Scientist: The target is a transcriptional regulator from Eubacteriales, possibly just one domain: MTIETKPKGRWERRKEQTRDTIISTALELFGKQGIESTSMEQIAEESDIAKATLYKYFPNKEAIAAAYMQEAVREKMAEMDRLITENADTRSRLLALLTMISEWNEENRDIVKLHASARFQDLLSGHIDNNRLSGFEYALTRIFKVGQDNGELRQDLSAQKLALYYKAMYLVPFGGWLLDQGSSDLESSLAESVDLFLGGARQH

The starting design is an 82-residue minibinder: SSEAIEIFMLAFELTTSDPKNADEIIDKIVDKTKDNELAPYFAAQMFQTFYDVITDDDDKEEQEKIYKNFKKLVKKLKKERQ

Structure prediction before any mutation:
Amino acid sequence: MTIETKPKGRWERRKEQTRDTIISTALELFGKQGIESTSMEQIAEESDIAKATLYKYFPNKEAIAAAYMQEAVREKMAEMDRLITENADTRSRLLALLTMISEWNEENRDIVKLHASARFQDLLSGHIDNNRLSGFEYALTRIFKVGQDNGELRQDLSAQKLALYYKAMYLVPFGGWLLDQGSSDLESSLAESVDLFLGGARQH
Amino acid sequence: SSEAIEIFMLAFELTTSDPKNADEIIDKIVDKTKDNELAPYFAAQMFQTFYDVITDDDDKEEQEKIYKNFKKLVKKLKKERQ
Repeated sequence: MTIETKPKGRWERRKEQTRDTIISTALELFGKQGIESTSMEQIAEESDIAKATLYKYFPNKEAIAAAYMQEAVREKMAEMDRLITENADTRSRLLALLTMISEWNEENRDIVKLHASARFQDLLSGHIDNNRLSGFEYALTRIFKVGQDNGELRQDLSAQKLALYYKAMYLVPFGGWLLDQGSSDLESSLAESVDLFLGGARQH
Repeated sequence: SSEAIEIFMLAFELTTSDPKNADEIIDKIVDKTKDNELAPYFAAQMFQTFYDVITDDDDKEEQEKIYKNFKKLVKKLKKERQ
């Protein structure tokens, strides 16, 4: 049996290149002058495209931020095989994932805030995307599946169910970081959540 | 932080509440989130996560209850920001 992948057409490649140029241009402007000071008109001008063309790709800055976050998720997912191989157990794999995510979030606080605005507006329009697998949930599921295969974790709950439970527990340290008006000890809080969770998830 | 924990516990309580009794819990969440521009996002993320847990159990009555409470919360959070 031969598995065939359909090659991208010329117009699809050109469309992707334009989209990537818009994202990188917007991020450069966001870094230089801040998100609030950057207009869609300025992004179009610096991307060397018509304003109407920019709006065909992205209706607003929030959509650009979402696309950037999606790209960051894809890059992190490409690293999951190495993360699993380089770390010896479920605890160290989970902490490595959480460090990678928290470092990105810290470097991209303004993008995280802009993305929250977009998510909030989606919710206000009544849209709930319950068929979309999050990159974080997928990464957790992979880590927990390996832990189950190695005999570290309980077998009576699926790896996906374990991932959902840890995702819920993660909200406490994430919320502390998100709502923090000053510095917080995010690494310490994450380690606590991991240890509490694994106390319930380990194979007995 | 105690703020994040309190919001988390209120959101969890809201997840299991009858929609006709949810208004007091929603008002508490709105009050706790009004002074931090990111707190409504945190509340929404908690709800999405709790909803994902419930849909995994295939319980339509719980799904509908959570959805109603969620819509009320989001609507009030939107009003507070206007």

How does it sit?

Colleague: All structures and binding changes here are predictions, not measurements. Residues I number above 100 are the target's; the rest are the binder's. Binder helix 3 lays F42, M46 and T49 against L171, helix 1 meets V172, G175 and L179, and helix 4 covers F120, L123 and L124.

Scientist: The first design swaps E to A at position 37, which salt-bridges K113, and K to E at position 78, which has no steady contact. Is it an improvement?

Colleague: No, predicted binding is on par, so the start remains the running best. The bridge goes, while E78 meets F120 and L124, perhaps compensating.

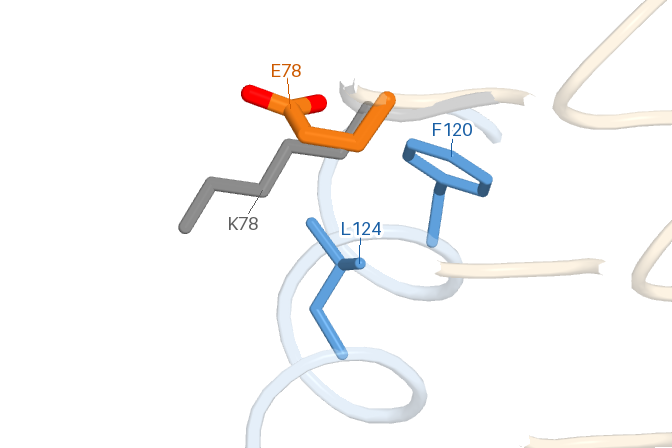
K to E at position 78, with the old side chain gray, the new orange, and target F120 and L124 blue. Only one of the repeated predictions is pictured each time, with dashes for its possible hydrogen bonds; the description keeps to bonds found in a majority of the models.

Scientist: Next come Y to F at position 41, which touches A116, and V to L at position 74, against F120 and L124. True or false: these favor binding.

Colleague: True, as modelled, and both stay. F41 contacts A116, R119 and F120, while L74 meets I128. Dropping the hydroxyl may let the ring nestle closer, though neither swap is isolated.

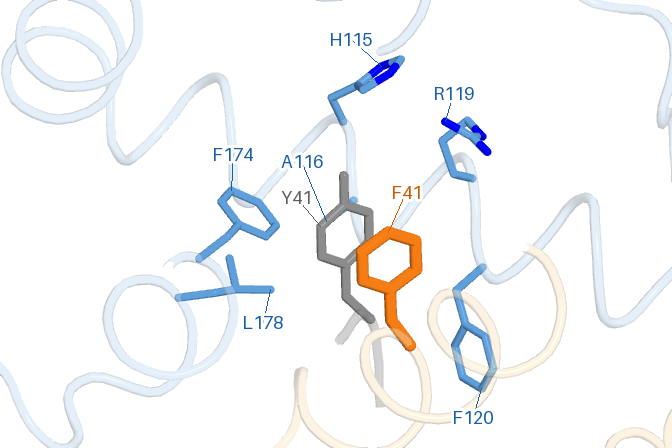
Y to F at position 41, near target A116, R119 and F120.

Scientist: Would A to V at position 4, resting on G175, and A to L at position 39, grazing L179, hurt?

Colleague: No, the predicted interaction stays about the same, and neither is kept. V4 adds V172 and L39 leans on L179, but F42 loses L171, a possible trade-off.

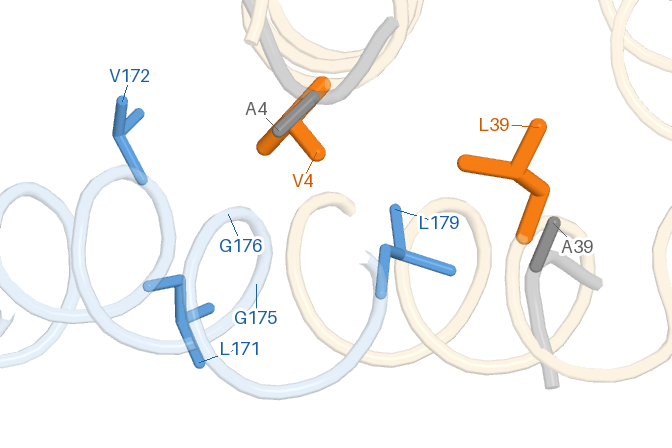
A to V at position 4 and A to L at position 39, near target V172, G175 and L179.

Scientist: Take S to T at position 2, without steady contacts, and T to H at position 49, against K167, A168 and L171. Can that out-bind the running best?

Colleague: No, it ties in the predictions and is dropped. H49 adds hydrogen bonds to the L164 and A168 backbones, which may only repay the cost of burying a polar ring.

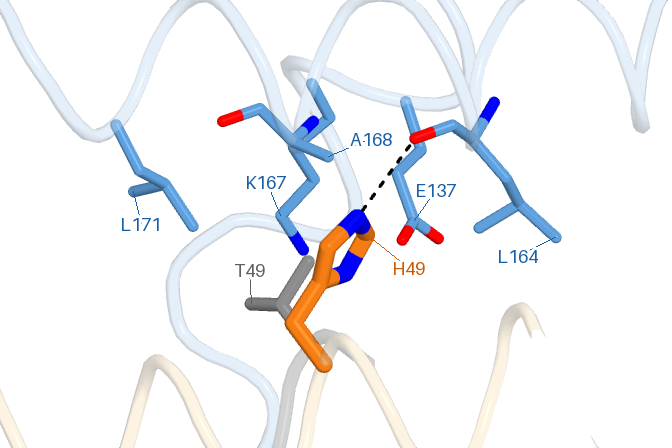
T to H at position 49, near target L164, K167, A168 and L171.

Scientist: Do D to L at position 56, with no lasting partner, and F to L at position 70, on I128, weaken or strengthen the grip?

Colleague: Neither; the computed grip is essentially unchanged, so the running best stands. L70 keeps I128, and L56 reaches Q160, K161 and L164, added contact without evident benefit.

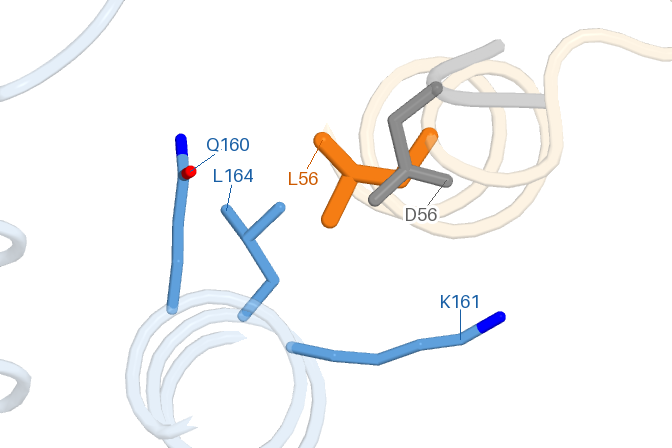
D to L at position 56, near target Q160, K161 and L164.

Scientist: Should P to A at position 40, on F120, and Y to K at position 67, on I128, go into affinity maturation?

Colleague: Yes, they boost predicted binding and are carried forward. A40 keeps F120, K67 brushes I128 and D129, and E37 now hydrogen-bonds to S117 and Q121. Removing proline may let helix 3 settle differently, though either swap could matter.

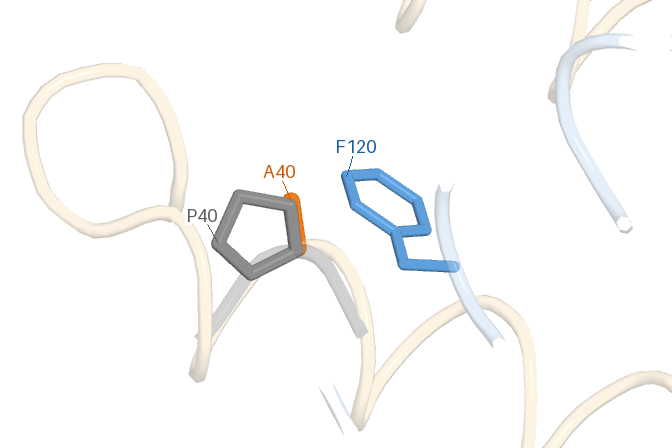
P to A at position 40, beside target F120.

Scientist: Consider N to V at position 36, skimming L179, and D to S at position 52, salt-bridged to R132. Is that an improvement?

Colleague: No, it's a large predicted step backward, and is discarded. No reliable bound arrangement emerges, so blaming the lost charge or an altered loop is guesswork.

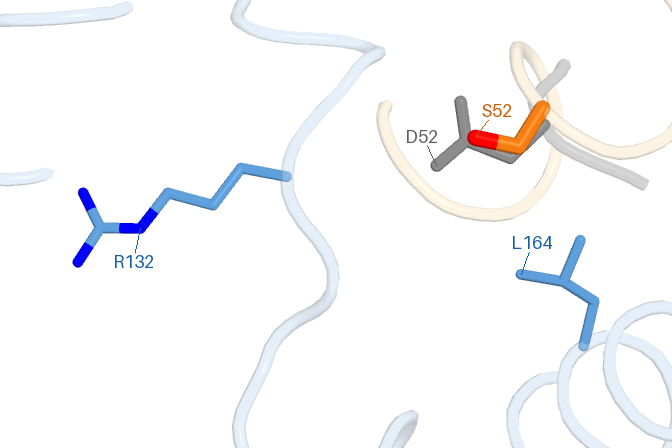
D to S at position 52, with target R132 and L164.

Scientist: Now L to V at position 38, on K113; A to H at position 39, grazing L179; D to M at position 52, bridging R132; and K to E at position 78, grazing L124. True or false: these favor binding.

Colleague: False; they're expected to disfavor it, and none stays. V38 meets L178, H39 meets L179, M52 meets L164 and E78 meets L124. These may not replace the lost K113 and R132 contacts.

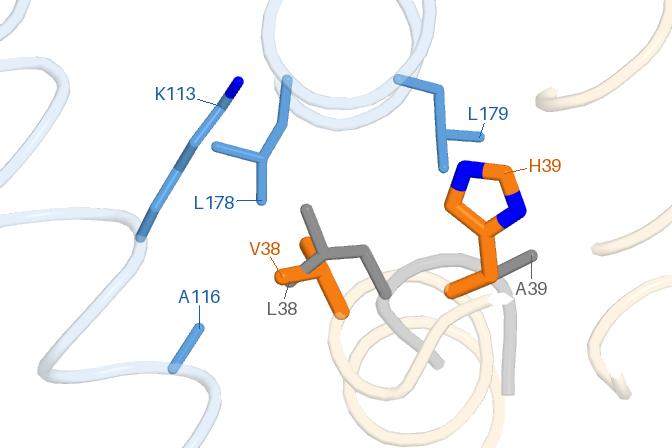
L to V at position 38 and A to H at position 39, near target K113, L178 and L179.

Scientist: Would E to Q at position 37, hydrogen-bonded to S117 and Q121, and Q to P at position 45, lightly touching R119 and L171, hurt?

Colleague: Yes, predicted binding suffers greatly, so both are rejected. Q37 loses those bonds and P45 only brushes R119. Proline lacks a backbone amide hydrogen and probably distorts the main binding helix here.

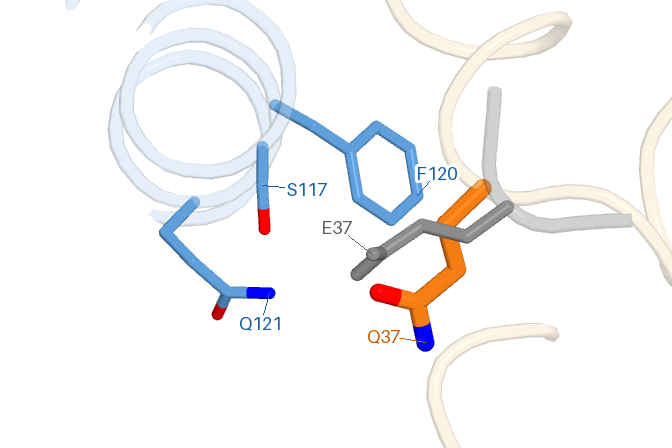
E to Q at position 37, near target S117, F120 and Q121.

Scientist: Can L to A at position 38, on K113, with A to L at position 39, skimming L179, out-bind the running best?

Colleague: No, its computed binding falls short, and it's set aside. Both new residues contact L179, and E37 loses its S117 bond. L39 appeared in an earlier tie, so I suspect the shrinking of residue 38.

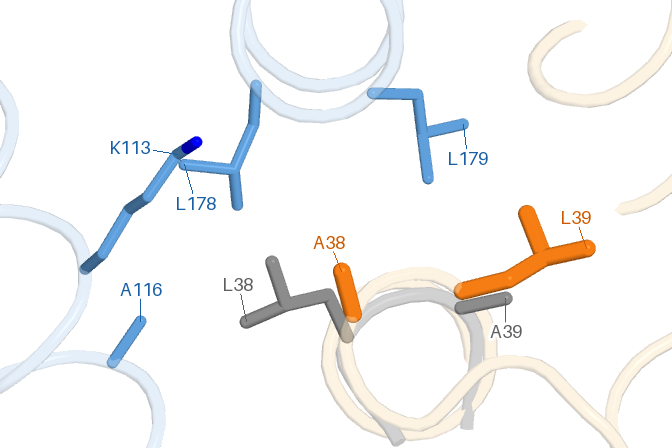
L to A at position 38 and A to L at position 39, near target K113 and L179.

Scientist: Do E to Y at position 37, contacting S117, F120 and Q121, and L to F at position 38, on K113, weaken or strengthen the grip?

Colleague: They strengthen the modelled grip and join the running best. Y37 keeps those partners and adds a hydrogen bond to the S117 backbone, while F38 spans K113, A116 and L178. The rings plausibly cover more surface while preserving polar bonds.

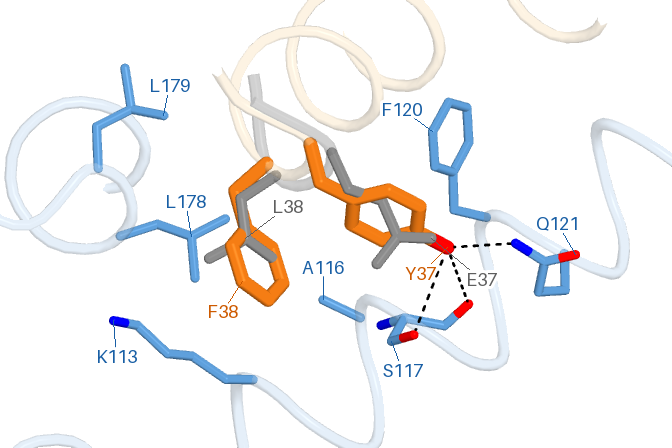
E to Y at position 37 and L to F at position 38, near target K113, S117, F120 and L178.

Scientist: Should D to K at position 52, now just brushing L164, and R to H at position 81, brushing F120, go forward?

Colleague: No, they undermine predicted binding. H81 has no steady contact. K52 bridges to E137 but sits near the positive K167, so repulsion may offset the attraction.

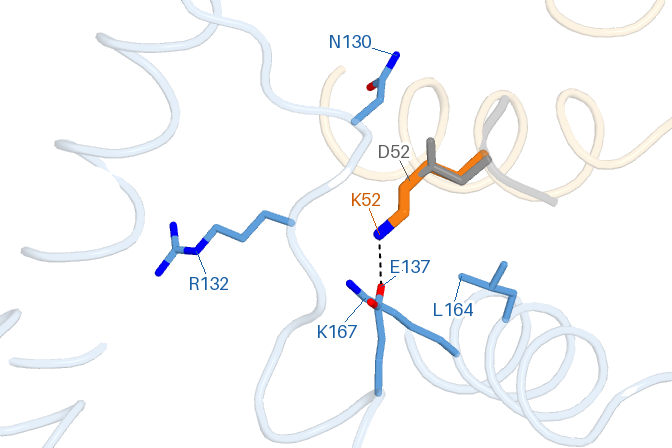
D to K at position 52, near target E137, L164 and K167.

Scientist: What about Q to M at position 48, loosely touching R119, L123, I128 and N130, with R to K at position 81, grazing F120? An improvement?

Colleague: No, a predicted step backward, so neither stays. M48 rests on L123 and K81 finds no steady partner. Y37 loses a bond to S117 and F41 loses L178, which may explain it.

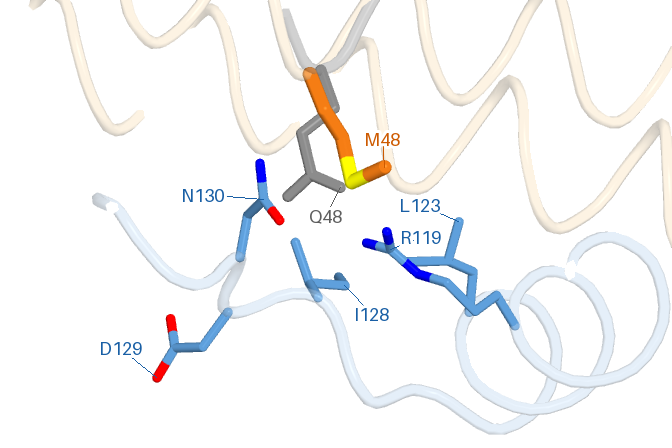
Q to M at position 48, near target R119, L123 and I128.

Scientist: True or false: F to W at position 42, against L171 and G175, plus D to Y at position 52, skimming L164, favors binding.

Colleague: False; modelled binding weakens, and both are dropped. W42 keeps the same partners, Y52 meets N131, and A44 loses F120. The extra bulk might shift the helix.

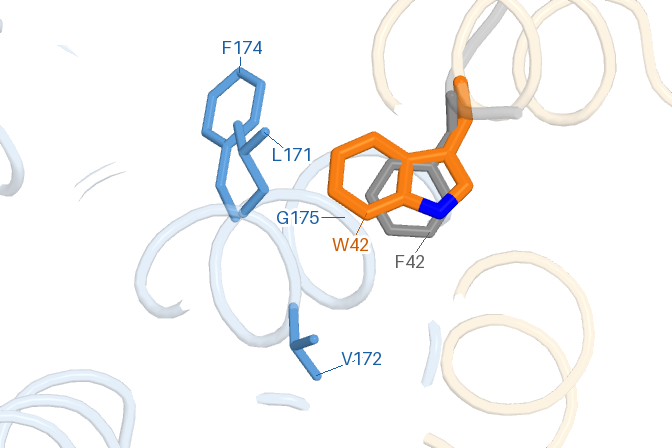
F to W at position 42, near target L171 and G175.

Scientist: Would Q to E at position 45, brushing R119 and L171, and T to K at position 55, without steady contacts, hurt?

Colleague: No, they're predicted to help, and both are kept. E45 salt-bridges R119 and K167, while K55 only grazes N130. An acid between two positive side chains is the likelier explanation.

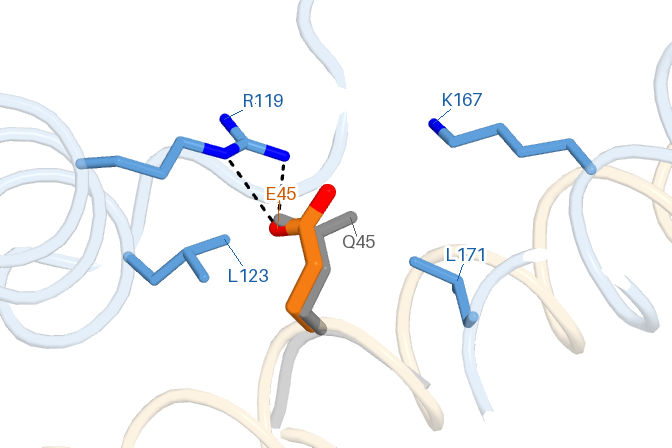
Q to E at position 45, near target R119 and K167.

Scientist: Take A to V at position 4, grazing the patch around G175; Q to H at position 48, on L123 and bonded to the I128 backbone; V to I at position 53, contacting K161, L164 and Y165; and R to H at position 81, grazing F120. Can this out-bind the running best?

Colleague: Yes, by prediction, and all four stay. V4 settles on V172 and G175, H48 adds a hydrogen bond to R119, I53 keeps the same partners, and H81 has no steady contact. V4 appeared in a tie and H81 in a loss, hinting at H48 or I53 without proving either.

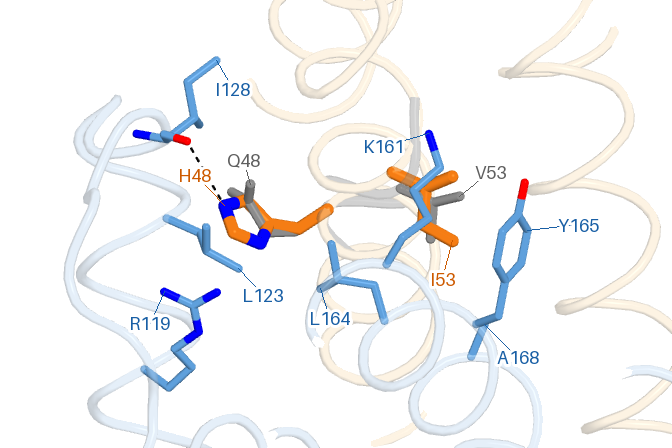
Q to H at position 48 and V to I at position 53, near target R119, I128, L164 and Y165.

Scientist: Which design is best overall?

Colleague: That one, with a confidently modelled interface and far better predicted binding than the start: SSEVIEIFMLAFELTTSDPKNADEIIDKIVDKTKDNYFAAFFAAEMFHTFYDIIKDDDDKEEQEKIKKNFKKLLKKLKKEHQ

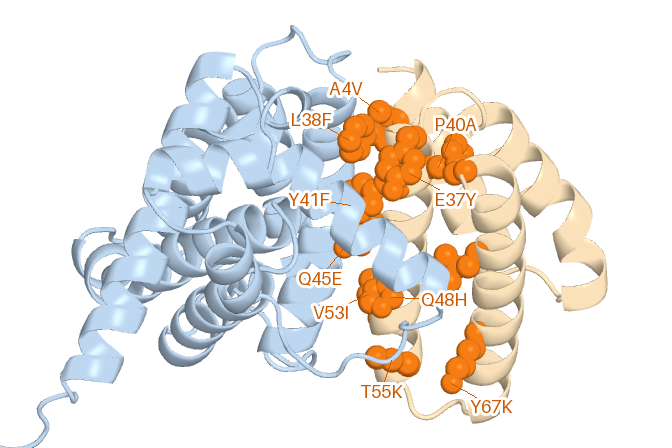
The final complex, target pale blue and binder pale orange, with side chains that differ from the start as orange spheres.

Scientist: So what does this target want?

Colleague: The predictions favor an intact helix 3 carrying the interface, with aromatics at 37, 38 and 41 around A116, F120 and L178, and alanine at 40. Nonpolar side chains at 4, 42, 46 and 53 cover the stretch from L164 to G175. An acid at 45 suits R119 and K167, and a hydrogen-bonding residue at 48 suits R119 and the I128 backbone. Lysines at 55 and 67 end up paired with D129.

They argue against proline at 45, smaller residues at 38, tryptophan at 42 and methionine at 48. Every design replacing D52 also fares worse, though its shifting contacts don't explain why. Because the swaps come in groups, these preferences are inferences, and extra contacts alone don't ensure better predicted binding.